The binder covers a broad surface of its target, a glycoside hydrolase family 25 protein from Chitinophagaceae. It pairs strands with the target in two places and lays helices and loops over the neighboring side chains.

Target sequence: MDLLPGDLAPVLDVETYTGNDIDAFLNEIEVWLKLVEAHYGIKPVLYSNAAFYNQYLHDRFSDYPLWVAHYQNRDKPRVDREWQFWQHSETGRVNGIRGKVDFNVFNGDSASFEALRIPLKNR

Starting design, an 88-residue minibinder: MAEISEEELRELFRAFRASSDEELEDLRRRFPGALVMVQARVDGGDVLLMARADDDPDPRPVAFRFDRRPADALSPRLRVHLFRRILD

Folding the sequences together gives this model.
Amino acid sequence: MDLLPGDLAPVLDVETYTGNDIDAFLNEIEVWLKLVEAHYGIKPVLYSNAAFYNQYLHDRFSDYPLWVAHYQNRDKPRVDREWQFWQHSETGRVNGIRGKVDFNVFNGDSASFEALRIPLKNR
Amino acid sequence: MAEISEEELRELFRAFRASSDEELEDLRRRFPGALVMVQARVDGGDVLLMARADDDPDPRPVAFRFDRRPADALSPRLRVHLFRRILD
Repeated sequence: MDLLPGDLAPVLDVETYTGNDIDAFLNEIEVWLKLVEAHYGIKPVLYSNAAFYNQYLHDRFSDYPLWVAHYQNRDKPRVDREWQFWQHSETGRVNGIRGKVDFNVFNGDSASFEALRIPLKNR
Repeated sequence: MAEISEEELRELFRAFRASSDEELEDLRRRFPGALVMVQARVDGGDVLLMARADDDPDPRPVAFRFDRRPADALSPRLRVHLFRRILD
């Protein structure tokens, strides 16, 4: 994984778990998040659906930027924290673009979005 | 070569900005001034297009190429979504 300045911070997709040791799974996620942050100098983004995040991720990972999927025409995603990205739909349509599209909302302005992009290494 | 050209990206961006899709219009109304993002499939993969929800007379297009890969060996079942800048 070799991202460059201007790319978005890496996004870790964590939506399911089917094993028998949730704590080991969460420890593995934590190690990955810390190593990637050390490498790029910014926190990675955590992607999940609202139910899985609330059940398994919130207690340990509420300090990471959140990209939450929650599709049912609601005023906001059902998480008990501030979110950065909301995947509102995966069945959107735009005239002039072929096929279905995902619609997402970023919870912030352009300056706060730039803070989630890989920074230039200046001295 | 399966690369989308900058001109094709700008055409997609113009279509996104000009769209009157009911869901998109609803998001623009509920989140004035926010950044609305569309992930679309094009030749050679997916792109993420980003524009302000409000009426910006001179918007600068921002676009990323989406890629998905397995995480490092420490997280063999996890996937990483990468958004590499292609326009801004």

Nothing here has been measured; every structure and every effect on binding is computed. Each trial makes changes to the reference, the best binder so far, and is compared with it.

What is the predicted effect of A40L, R77D and R79P on binding? Positive. In the binder's first strand, L40 rests against target I97 and V101, which alanine hardly reaches, plausibly burying more nonpolar surface. P79, in the fourth strand, keeps the backbone hydrogen bond to target D13 and adds side-chain contact, while loop position 77 has no steady partner either way. The changes share the credit, and this design becomes the reference.

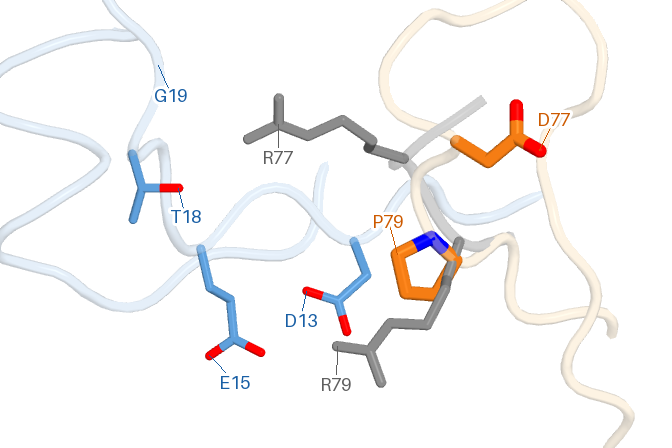
R79P and R77D near target D13, E15, T18 and G19, with old side chains gray, new ones orange and target residues blue. These views use one predicted model apiece and draw its polar contacts as dashes; the description keeps to bonds found in a majority of the models.

What is the expected outcome of Q39F, R41W and R85N? Probably diminished binding. The first-strand changes add no contacts: F39 meets target D102 as glutamine does, and position 41 stays unengaged. In the fourth strand, N85 replaces a like-charge approach to target R117 with a hydrogen bond, but binder D88 loses its salt bridge to that arginine, possibly canceling the benefit.

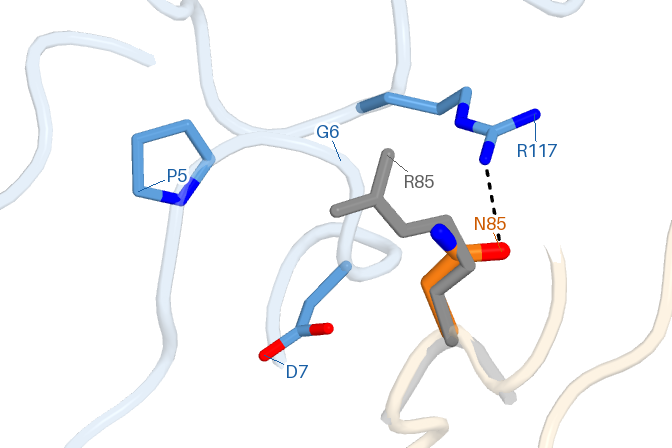
R85N beside target P5, G6, D7 and R117.

What do V36A, S75G and P79R do to the predicted strength of the complex? They weaken it. The loop glycine loses serine's backbone hydrogen bond to target E28, R79 keeps only its backbone bond to target D13, and strand position 36 remains marginal. Binder E23 and R30 also lose hydrogen bonds to target H88, so the cost may be spread out.

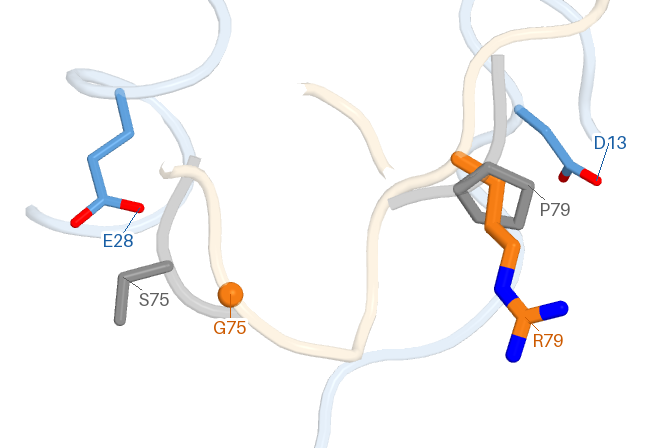
P79R and S75G with target D13 and E28.

Would the L24I, V62F and F83I variant be expected to bind better or worse than the reference? Worse. In the second helix, I24 still touches target F103, and third-strand F62 finds no partner. In the fourth strand, I83 retains target L8 and W67 but loses V11, suggesting that an aromatic ring fills this hydrophobic patch better.

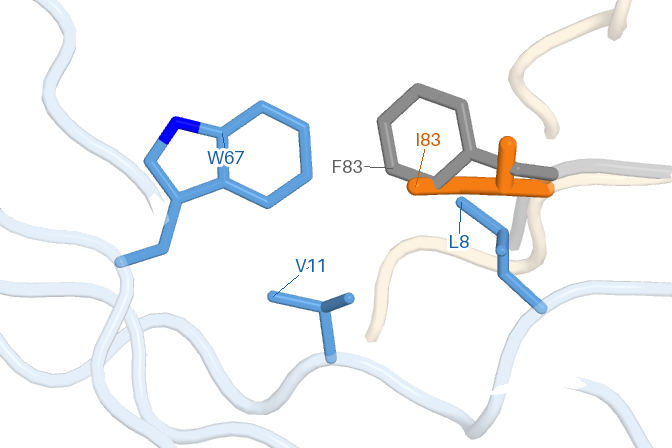
F83I among target L8, V11 and W67.

Would the Q39R, R52L and R85E variant be a stronger or weaker candidate? Weaker, the prediction suggests. R39 and E85 form salt bridges with target D102 and R117 respectively, and second-strand L52 meets target S110. However, the bridge from binder D88 to target R117 disappears, as does binder R84's hydrogen bond to target D2. New charge pairs need not bring a net gain.

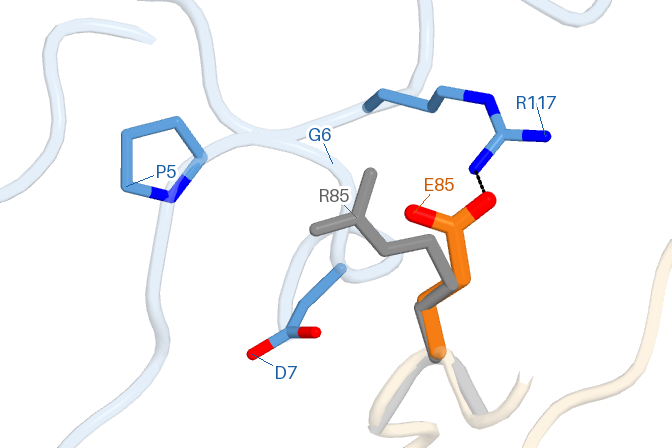
R85E near target P5, G6, D7 and R117.

How are E23M, L48I and M50W predicted to affect binding? Negatively. In the second helix, E23 hydrogen-bonds to target H88 and S89; methionine lies against both but cannot replace those bonds, a likely cost. In the second strand, W50 touches target F113 as methionine does, and I48 loses a faint contact with target W67.

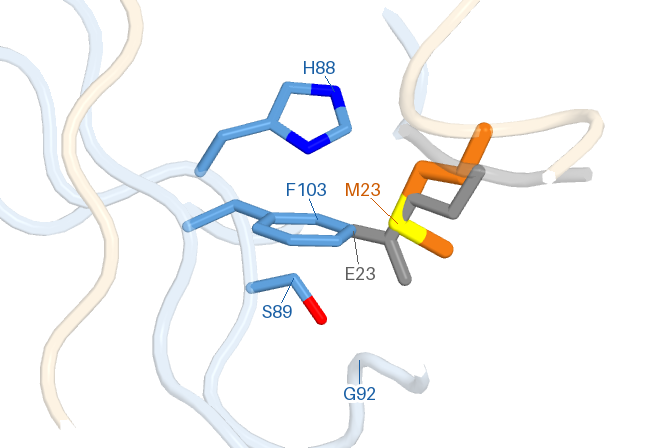
E23M with target H88, S89, G92 and F103.

What outcome is expected from L12E, E23D and R41Y? Probably greatly diminished binding. In the first helix, E12 puts a charge where leucine covers nonpolar target I97, and that contact nearly vanishes. D23 keeps the acid but seems too short to bond with target H88 and S89. Y41 has no steady partner.

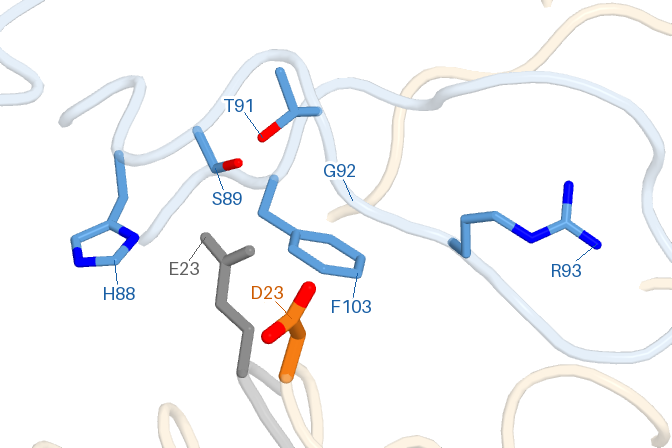
E23D near target H88, S89, T91, G92, R93 and F103.

What do S19R, E23D and V38F do to the modelled complex? They weaken it. Aspartate again misses target H88 and S89, and loop residue R19 only grazes the target. The bulkier F38, in the first strand, trades target V101 for V94, while binder L24 loses contact with target F103, perhaps through crowding.

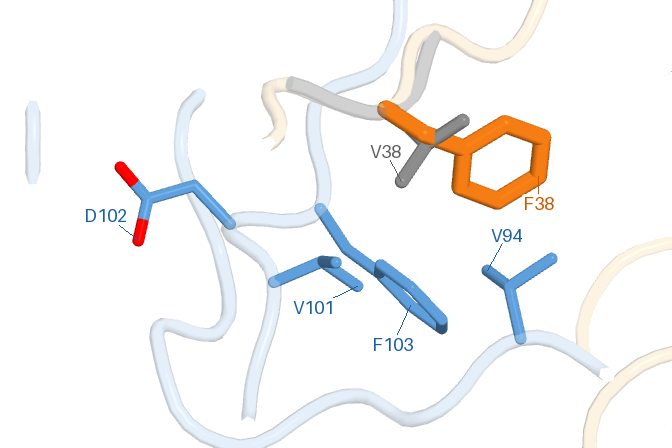
V38F among target V94, V101, D102 and F103.

Should F16Y, E23Q and R52F make predicted binding better or worse? Worse than the reference. Q23 has glutamate's length but loses the bonds to target H88 and S89, suggesting that charge matters as well as reach. Y16, in the first helix, remains peripheral, and F52 has no lasting contact.

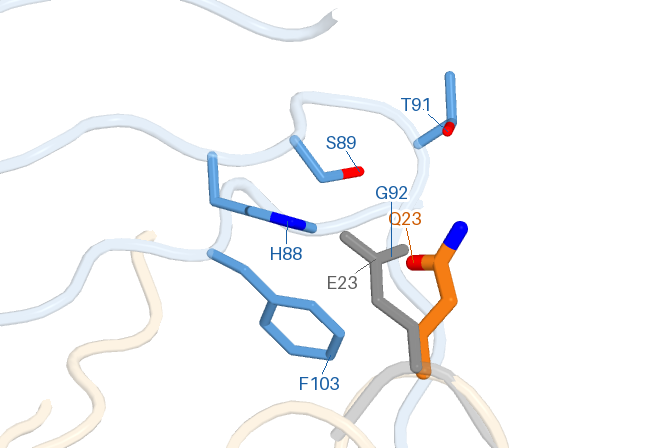
E23Q near target H88, S89, T91, G92 and F103.

Do R30Q, R69E and R84K make a stronger or weaker candidate? Neither; it is predicted to be equivalent. In the second helix, Q30 gives up hydrogen bonds to target H88 and the R74 backbone. In the fourth strand, K84 loses the polar links to target D2 but stays against L3 and D7. Third-strand position 69 only brushes target M1 either way. The lost bonds appear dispensable, and the reference stays.

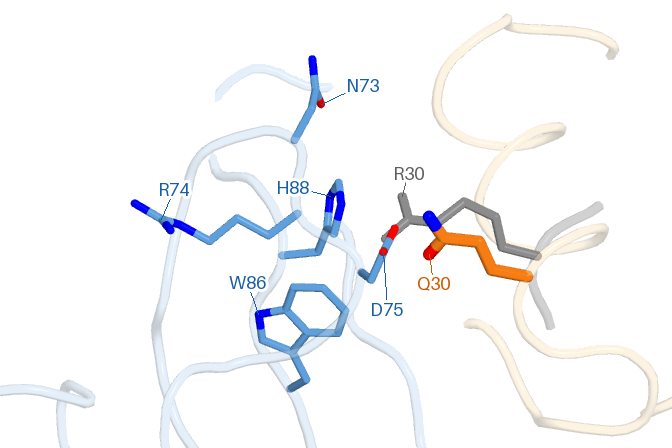
R30Q with target N73, R74, D75, W86 and H88.

What is the computed effect of F16P, L27D and M37K on binding? Strongly negative. First-strand M37 lies against target W67 and F85 and pairs with the N104 backbone; charged lysine loses these interactions. In the second helix, D27 bonds to target H88 but abandons nonpolar F103 and V105, and binder E23 loses its bonds to target H88 and S89. Proline may also distort the first helix.

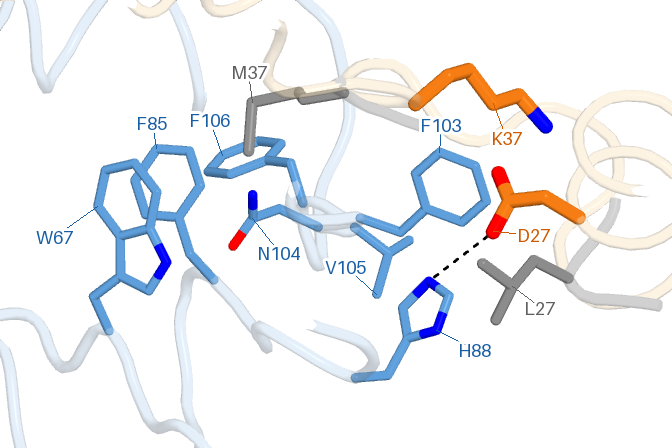
M37K and L27D near target W67, F85, H88 and F103 through F106.

What is the expected outcome of R30E, Q39M and F64W? Probably unchanged binding. E30 exchanges arginine's hydrogen bonds for a like-charge approach to target D75, while M39 preserves the backbone pairing with target D102. Third-strand W64 keeps target F113, adds L8 and R117, and bonds to the G6 backbone. Gains may offset losses, and the reference stands.

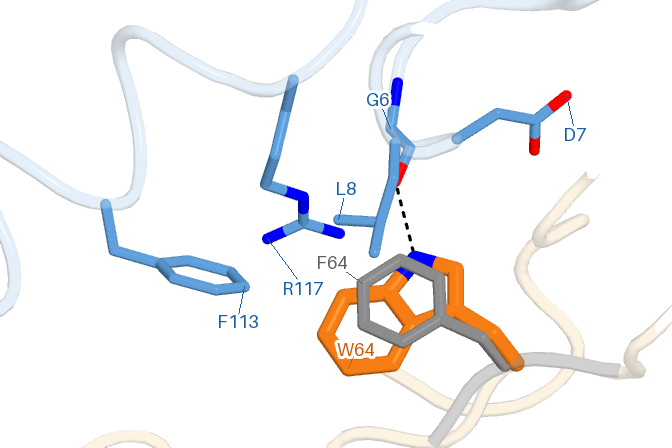
F64W among target G6, D7, L8, F113 and R117.

What do A15H, L27I and M50L do to the complex's predicted strength? Nothing notable. I27 loses target F103 but stays nonpolar and keeps H88 and V105. H15, in the first helix, reaches target G96, whereas L50 lets go of target F113. These shifts seem tolerable together, but none is carried forward.

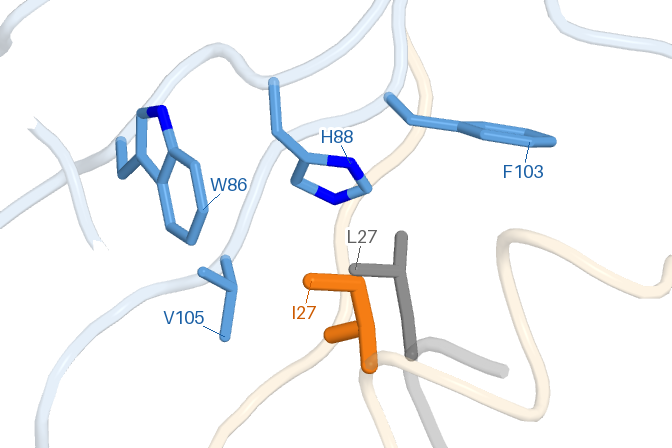
L27I with target W86, H88, F103 and V105.

Would the L35I, M37Q and V80E variant be expected to bind better or worse? Much worse than the reference. First-strand I35 keeps target F106 but trades F113 for D109. Q37 retains its backbone pairing yet loses target W67, and fourth-strand E80 loses valine's contact with target W32. Polar side chains probably suit these aromatic surfaces poorly.

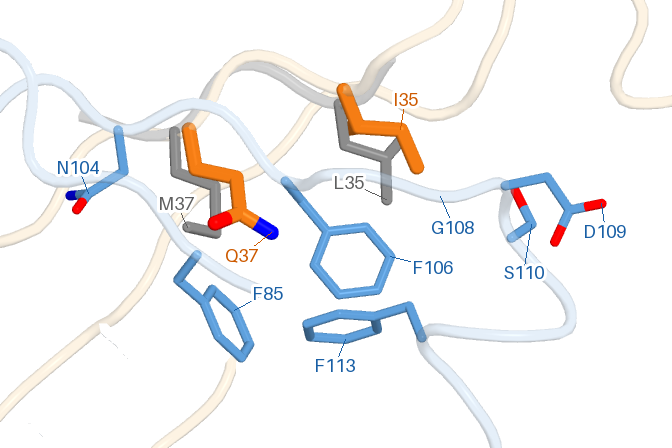
L35I and M37Q near target F85, N104, F106, G108, D109, S110 and F113.

Is the L35F, P79R and H81R variant a stronger or weaker candidate? Stronger, by prediction. F35 keeps target F106 and exchanges F113 for D109 and S110. In the fourth strand, R81 forms a salt bridge with target D13 and a hydrogen bond to Y47, while R79 preserves proline's contacts. Binder R68 also gains a bridge to target E15. Positive charge plausibly suits this acidic patch, though no change is tested alone. This design becomes the reference.

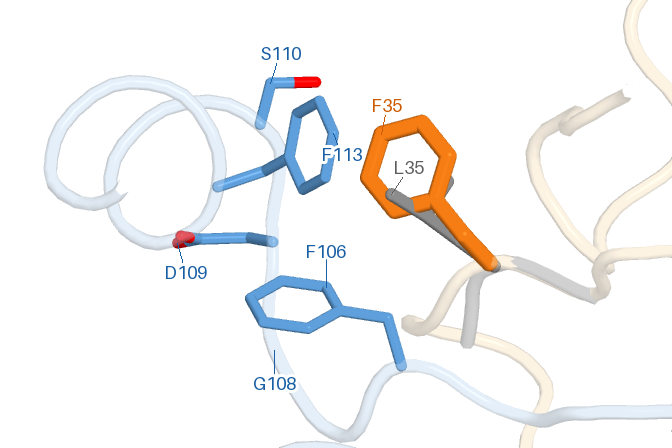
L35F beside target F106, G108, D109, S110 and F113.

What effect is predicted for F16A, L27E and Q39K? Negative. E27 bonds to target H88 but loses V105, and binder E23 loses its bonds to target H88 and S89, as it does alongside D27. The two acids may compete. K39 gains a salt bridge to target D102, evidently not enough, and position 16 stays marginal.

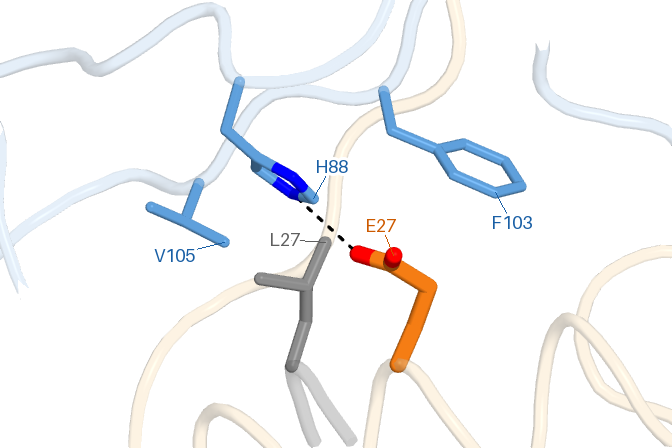
L27E with target H88, F103 and V105.

What outcome is expected from F35L, L40Y and R69W? Probably much diminished binding. L35 regains target F113 but gives up D109 and S110, and the larger Y40 shifts from target I97 to V101. W69 settles against target M1, while nearby binder R68 loses its bridges to target D13 and E15. Any of these losses could contribute.

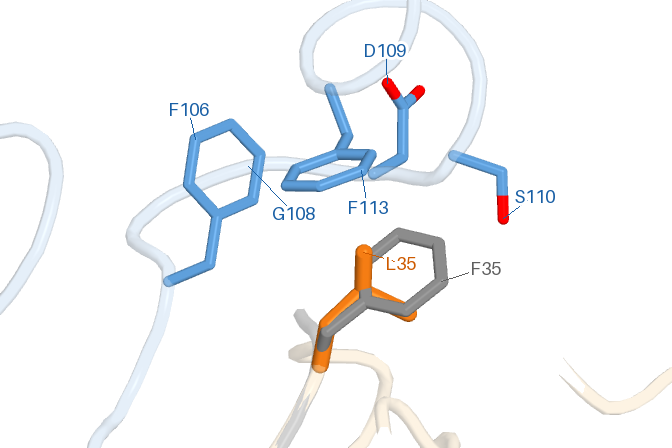
F35L beside target F106, G108, D109, S110 and F113.

What do L74K, D77Q and R85E do to the predicted strength of the complex? Nothing notable. Loop residue K74 keeps the backbone bond to target E28. D77 by now hydrogen-bonds to target T16 and T18, and glutamine keeps a bond only to T18. E85 again bridges to target R117 as binder D88 loses its own bridge, apparently an even exchange. The reference stays.

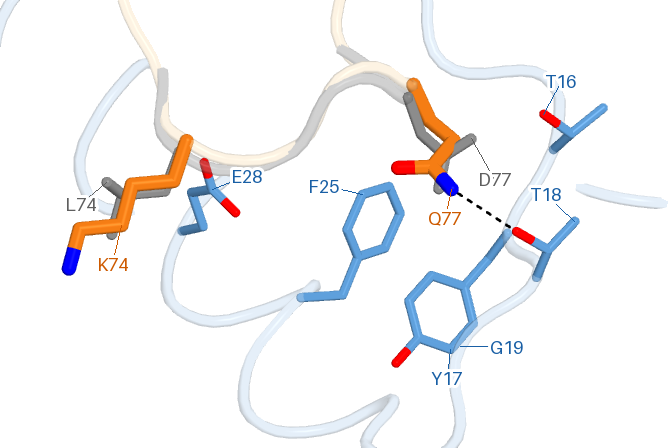
D77Q and L74K near target T16 through G19, F25 and E28.

The best design overall carries L35F, A40L, R77D and H81R, with position 79 back to arginine. It is predicted to bind far better than the starting design, through a confidently modelled interface.

Final sequence: MAEISEEELRELFRAFRASSDEELEDLRRRFPGAFVMVQLRVDGGDVLLMARADDDPDPRPVAFRFDRRPADALSPDLRVRLFRRILD

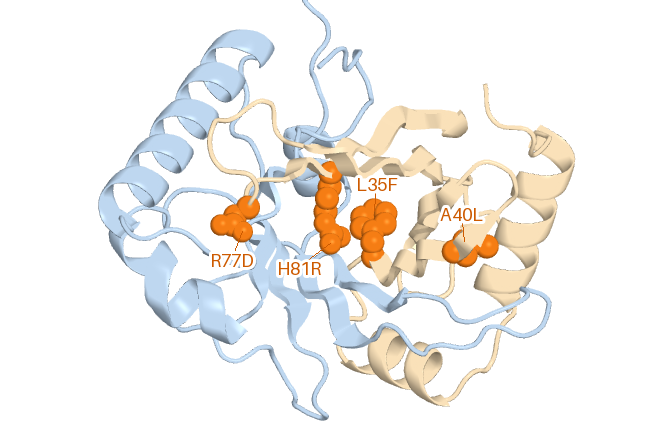
The final complex, with the target pale blue, the binder pale orange and side chains that differ from the start as orange spheres.

The predictions favor a binder that keeps both strand pairings: positions 35, 37 and 39 with target F106, N104 and D102, and positions 79, 81 and 83 with target D13, V11 and L8. Around these they favor nonpolar side chains: phenylalanine at 35 and 83, methionine at 37 against target W67 and F85, leucine at 12 and 40 against target I97, leucine or isoleucine at 27 against target V105, and valine at 80 against target W32. The preferred polar partners are glutamate at 23 for target H88 and S89, and arginines at 68 and 81 for the acidic patch at target D13 and E15. Binder positions 30, 74, 77 and 84 appear more forgiving.

Because the changes come in groups, each preference is an inference. The predictions argue against shortening or neutralizing binder E23, placing charged or polar residues at 12, 27, 37 or 80, and counting on an extra salt bridge at 39 or 85 to improve binding.